Substitutions in an antibody Fv modelled against 4-oxalocrotonate tautomerase

Our target is 4-oxalocrotonate tautomerase from the Telluria group: MPILNVTLSSALDVAQSTRIAATLTRLTKQLLLKDETLTSVAISHVAPAHWFIGATALAQLEKTTFLLNILVTDETNTASQKAAYIAAVFAAMAEELGDLHEVSYIHIHDARAAAWGYGGLTQQYRAVRKTLG

The starting Fv, with heavy (HC) and light (LC) chains each numbered sequentially: VH: EVQLVESGAEVKKPGSSVKVSCKASGGYLGISYDSWVRQAPGQGLEWMGGIFDNAAYLNYAQKFQGRVTITADRSTSTVYMELSGLRSEDTAVYYCARKYYISIKRNGDLWGRGTLVTVSS VL: QSVLTQPPSASGTPGQRVTISCSGSSSIMEDTFVYWYQQLPGTAPKLLIYRDDKRPSGVPDRFSGSKSGTSASLAISGLRSEDEADYYCATLDFAYLRWVFGGGTKLTVL

All structures and effects here come from a prediction model, and real binding may differ.

We begin with HC p.Tyr101Leu, in CDR-H3, where the tyrosine lies against Phe90, Ala91 and Ala94 on a target helix. The mutant scores far above the starting design and becomes the template. Leucine rests on Ala91, while LC Phe94 reaches target Ala88 and LC Tyr96 hydrogen-bonds to target Gln30. A smaller hydrophobic side chain probably lets the neighbouring loops settle against this alanine-rich surface.

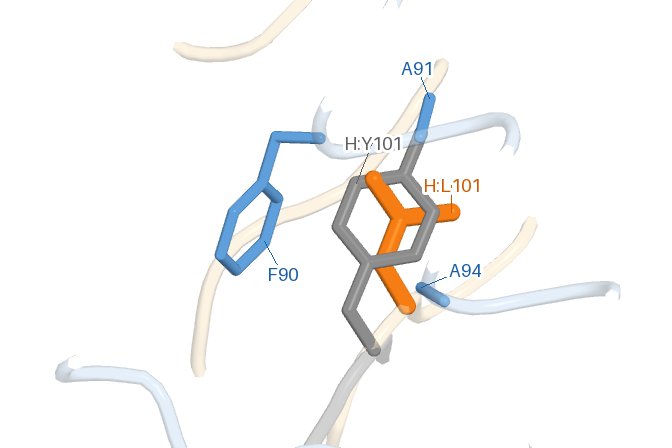
HC p.Tyr101Leu, old side chain gray and new orange, with target Phe90, Ala91 and Ala94 in blue. Dashes in these pictures mark polar contacts in a single prediction; the text follows the consensus of the predictions, so the two can differ.

HC p.Ile31Tyr replaces a CDR-H1 isoleucine touching target Phe90 and Glu102. It ranks worse. Tyrosine keeps only Glu102, and HC Ile102 loses target Leu100, so the ring may disturb nearby packing.

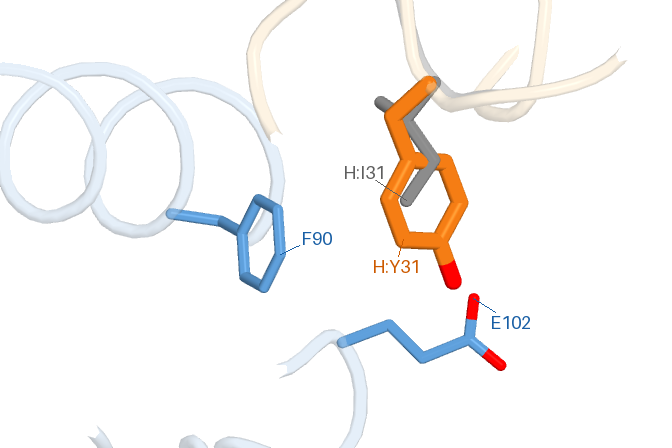
HC p.Ile31Tyr with target Phe90 and Glu102.

Now take LC p.Ser27Arg + p.Tyr96Val. The serine has no stable contact, whereas the CDR-L3 tyrosine packs against target Gln30 and hydrogen-bonds to it. The pair is expected to reduce affinity. Valine loses Gln30, and arginine grazes the similarly charged target Arg26; either could be responsible.

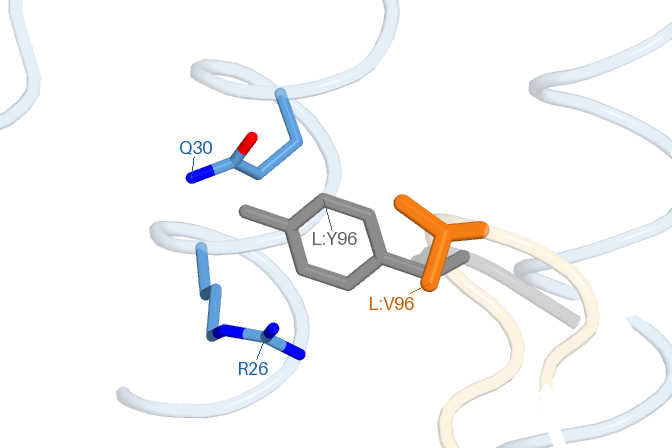
LC p.Tyr96Val with target Arg26 and Gln30.

LC p.Thr32Lys changes a CDR-L1 threonine that makes no lasting contact. The modelled interface deteriorates. The lysine sits near target Arg26, suggesting repulsion between positive charges.

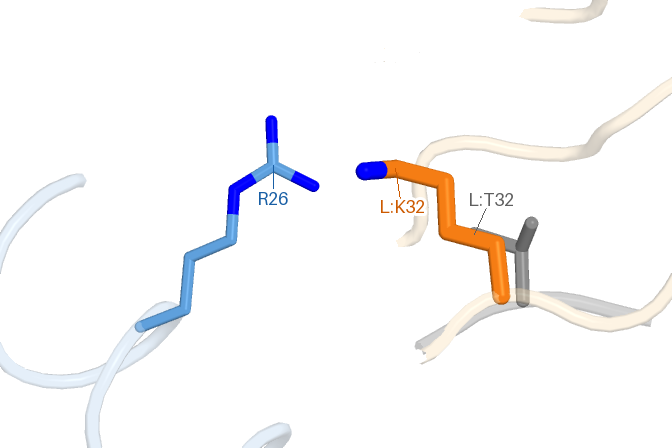
LC p.Thr32Lys with target Arg26.

LC p.Ser27Thr returns to the free serine in CDR-L1. The ranking hardly moves, and the template stays. Threonine only brushes target Arg26, and LC Phe33 loses target Arg19, apparently at little cost.

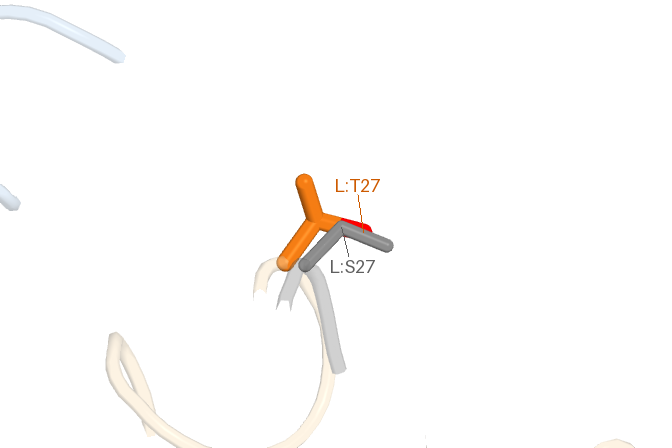
LC p.Ser27Thr, with no target residue near enough to draw.

In CDR-H2, HC p.Ala56Gly alters an alanine lightly touching target Ala83 and Ala84. This is a poorer predicted binder. Glycine makes no stable contact, HC Ile31 loses target Phe90, and HC Ile104 loses target Asp99. Removing the methyl group may loosen the loop.

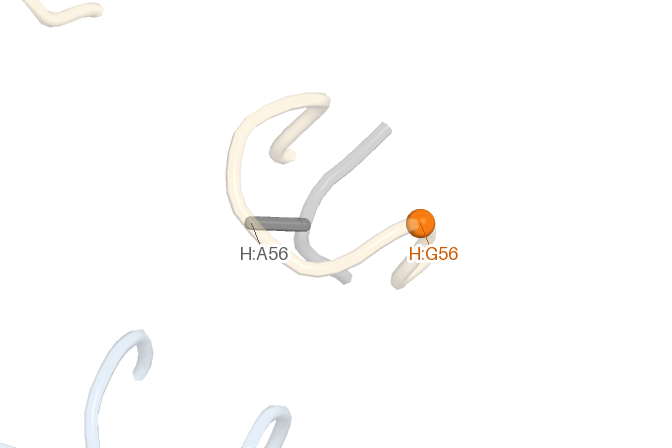
HC p.Ala56Gly, with no target residue in drawing range.

Consider LC p.Phe33Val + p.Asp93Tyr. The phenylalanine lies against target Arg19, Glu95 and Glu96, and the aspartate forms a salt bridge with target Arg26. The mutant scores below the template. Valine scarcely reaches Glu95, and tyrosine trades the salt bridge for a hydrogen bond to target Gln30. Gains elsewhere seem not to cover these losses, though we cannot apportion the cost.

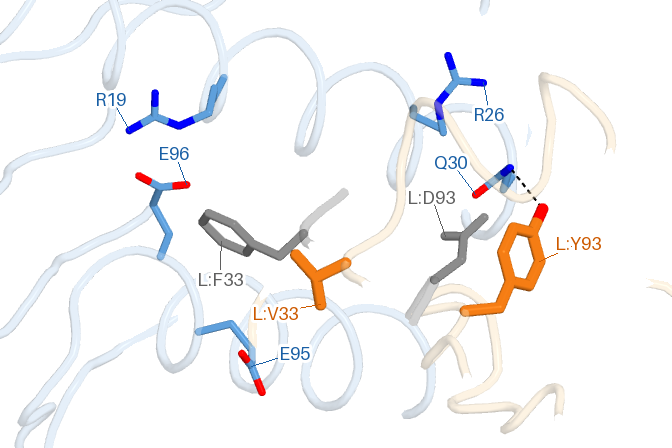
LC p.Phe33Val + p.Asp93Tyr with target Arg19, Arg26, Gln30, Glu95 and Glu96.

LC p.Asp31His + p.Thr32Lys combines the earlier lysine substitution with one at an aspartate that just grazes target Ala22 and Thr23. The modelled interface improves, and we carry both forward in the template. Histidine packs against Ala22, while lysine remains near target Arg26 and some HC contacts fall away. Since lysine alone ranks worse, the histidine probably supplies the gain, perhaps because its ring covers the helix better than a short carboxylate.

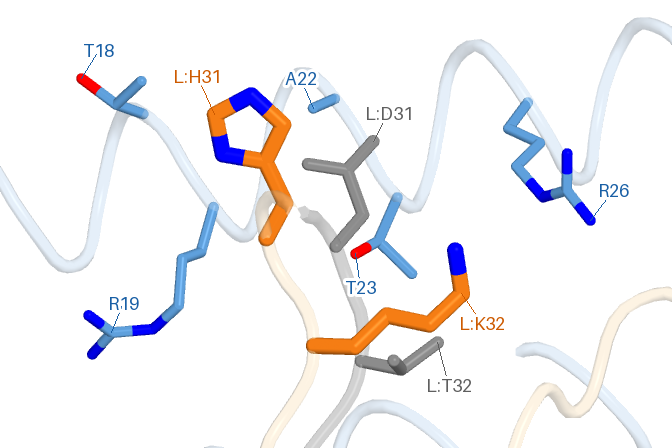
LC p.Asp31His + p.Thr32Lys with target Thr18, Arg19, Ala22, Thr23 and Arg26.

Next comes HC p.Ile31Tyr + LC p.Tyr96Asn. The isoleucine now only skims target Phe90, and the tyrosine still holds target Gln30. Predicted affinity falls. The new tyrosine contacts target Phe90 and Glu102, but asparagine loses Gln30 and the salt bridge from LC Asp93 to target Arg26 disappears. The HC substitution also ranks worse alone on the earlier template, so both may contribute.

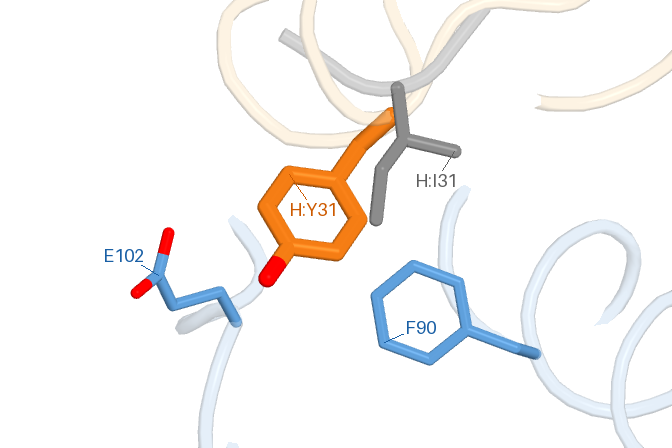
HC p.Ile31Tyr with target Phe90 and Glu102.

HC p.Ala55Tyr enlarges a CDR-H2 residue with no persistent target contact. It ranks worse. Tyrosine finds no partner either, and HC Lys99 gains a salt bridge to target Glu95, so the contacts leave this result unexplained.

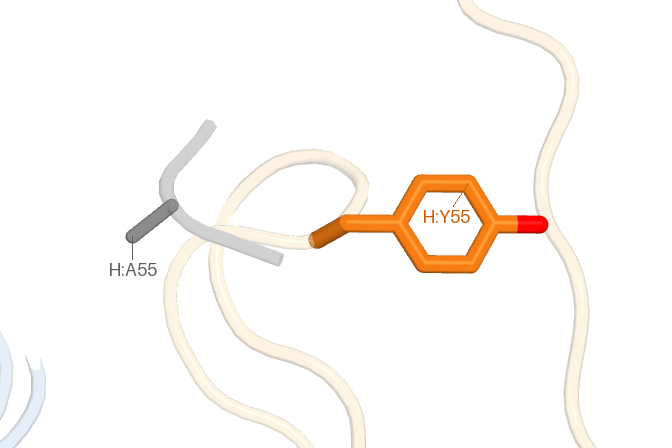
HC p.Ala55Tyr, with the old binder laid onto the new pose and no target residue close enough to draw.

LC p.Phe33Tyr adds a hydroxyl to the ring lying on target Arg19, Glu95 and Glu96. The result is a poorer predicted binder. Yet the packing survives, and hydrogen bonds form to Arg19 and Glu96. Perhaps these do not repay the cost of stripping water from the polar groups.

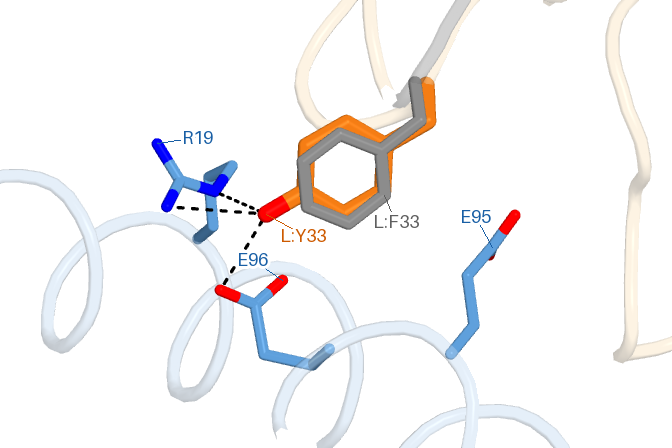
LC p.Phe33Tyr with target Arg19, Glu95 and Glu96.

With HC p.Tyr57Met, we replace a CDR-H2 ring resting on target Leu31 and Ala84. This scores below the template. Methionine shifts to target Ala87 and Ala88, and HC Phe52 loses target Ala91. A flexible chain may fill this spot less well than a flat ring.

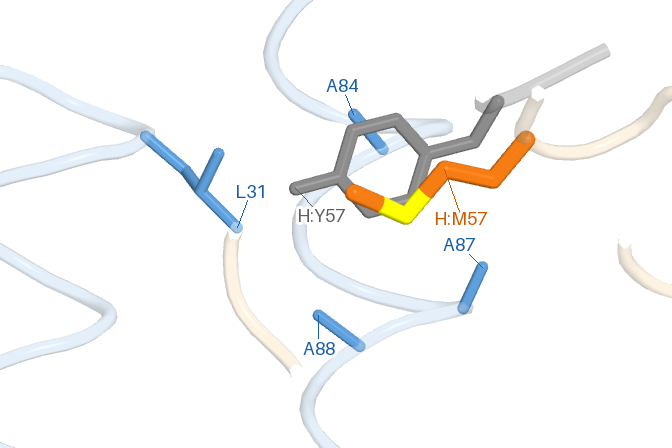
HC p.Tyr57Met with target Leu31, Ala84, Ala87 and Ala88.

LC p.Tyr96Phe removes the hydroxyl from the tyrosine bonded to target Gln30. Expected affinity is about the same, and we keep the template. Phenylalanine still packs against Gln30, suggesting that the ring matters more than the hydrogen bond.

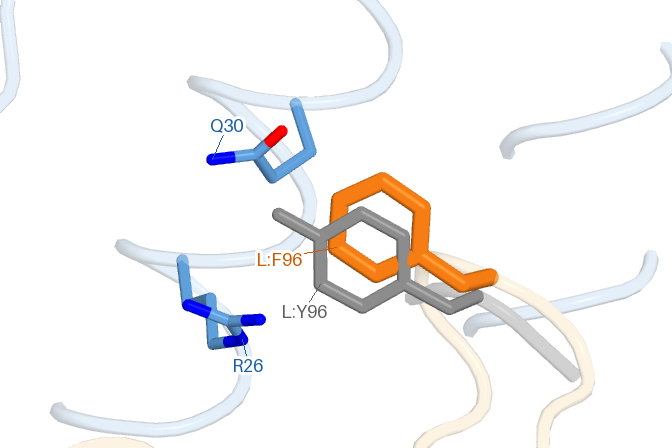
LC p.Tyr96Phe with target Arg26 and Gln30.

HC p.Ala55Val revisits the alanine that has no stable partner. It scores level with the template, which stays. Valine does reach target Ala83 and Ala87, so a small branched side chain seems to fit without adding much.

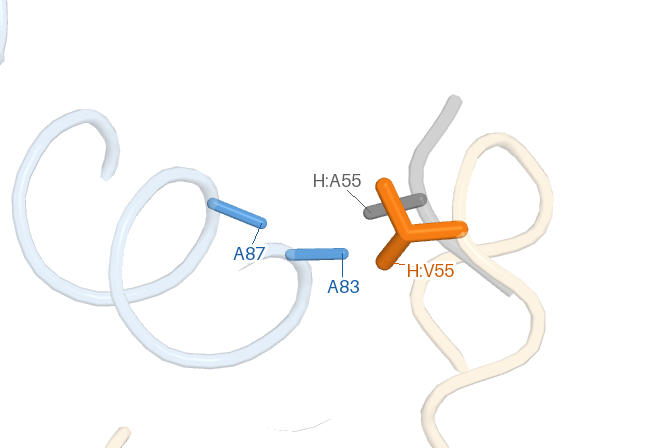
HC p.Ala55Val with target Ala83 and Ala87.

LC p.Phe94Tyr + p.Tyr96Ala changes CDR-L3 rings that rest on target Ala91 and Ala92, and on target Gln30, respectively. The modelled interface deteriorates. The new tyrosine keeps its packing and hydrogen-bonds to target Glu95, but alanine loses Gln30, and LC Asp93 again loses its salt bridge. Removing the ring at LC 96 is a plausible cause, though it is never tested alone.

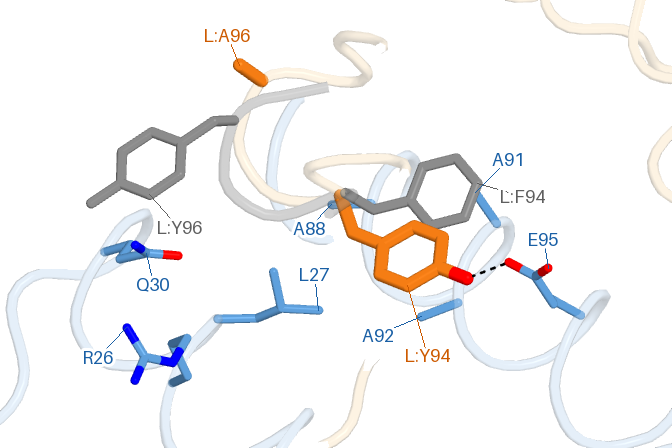
LC p.Phe94Tyr + p.Tyr96Ala with target Arg26, Leu27, Gln30, Ala88, Ala91, Ala92 and Glu95.

The best design overall carries HC p.Tyr101Leu + LC p.Asp31His + LC p.Thr32Lys. It ranks far better than the start, with a confidently predicted interface: VH: EVQLVESGAEVKKPGSSVKVSCKASGGYLGISYDSWVRQAPGQGLEWMGGIFDNAAYLNYAQKFQGRVTITADRSTSTVYMELSGLRSEDTAVYYCARKYLISIKRNGDLWGRGTLVTVSS VL: QSVLTQPPSASGTPGQRVTISCSGSSSIMEHKFVYWYQQLPGTAPKLLIYRDDKRPSGVPDRFSGSKSGTSASLAISGLRSEDEADYYCATLDFAYLRWVFGGGTKLTVL

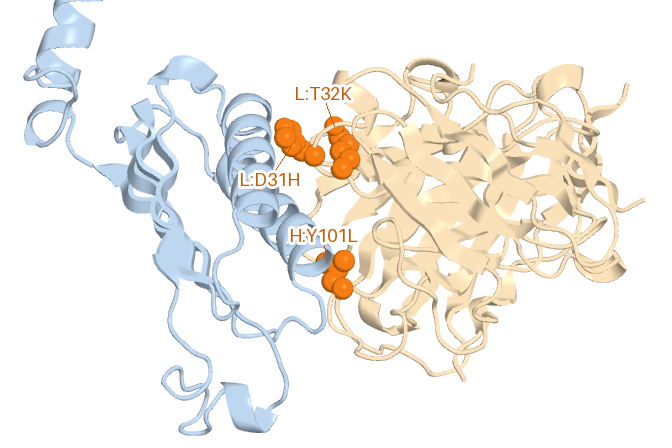
The final complex, target pale blue and binder pale orange, with side chains that differ from the start as orange spheres.

So what does this target want? The predictions favor hydrophobic cover for its helix from Ala84 to Ala92: leucine rather than tyrosine at HC 101, isoleucine at HC 102, and rings at HC 52, HC 57 and LC 94. At target Glu95 and Glu96, they favor phenylalanine at LC 33, alongside hydrogen bonds from LC Tyr35 and Arg51, neither of which is varied. Along the target helix bearing Ala22, Arg26 and Gln30, they favor histidine at LC 31, probably aspartate at LC 93, and tyrosine or phenylalanine at LC 96.

They discourage tyrosine at HC 31, HC 55 and LC 33, glycine at HC 56, and lysine at LC 32 without the neighbouring histidine. Here, an extra hydrogen bond is no guarantee of a better predicted binder.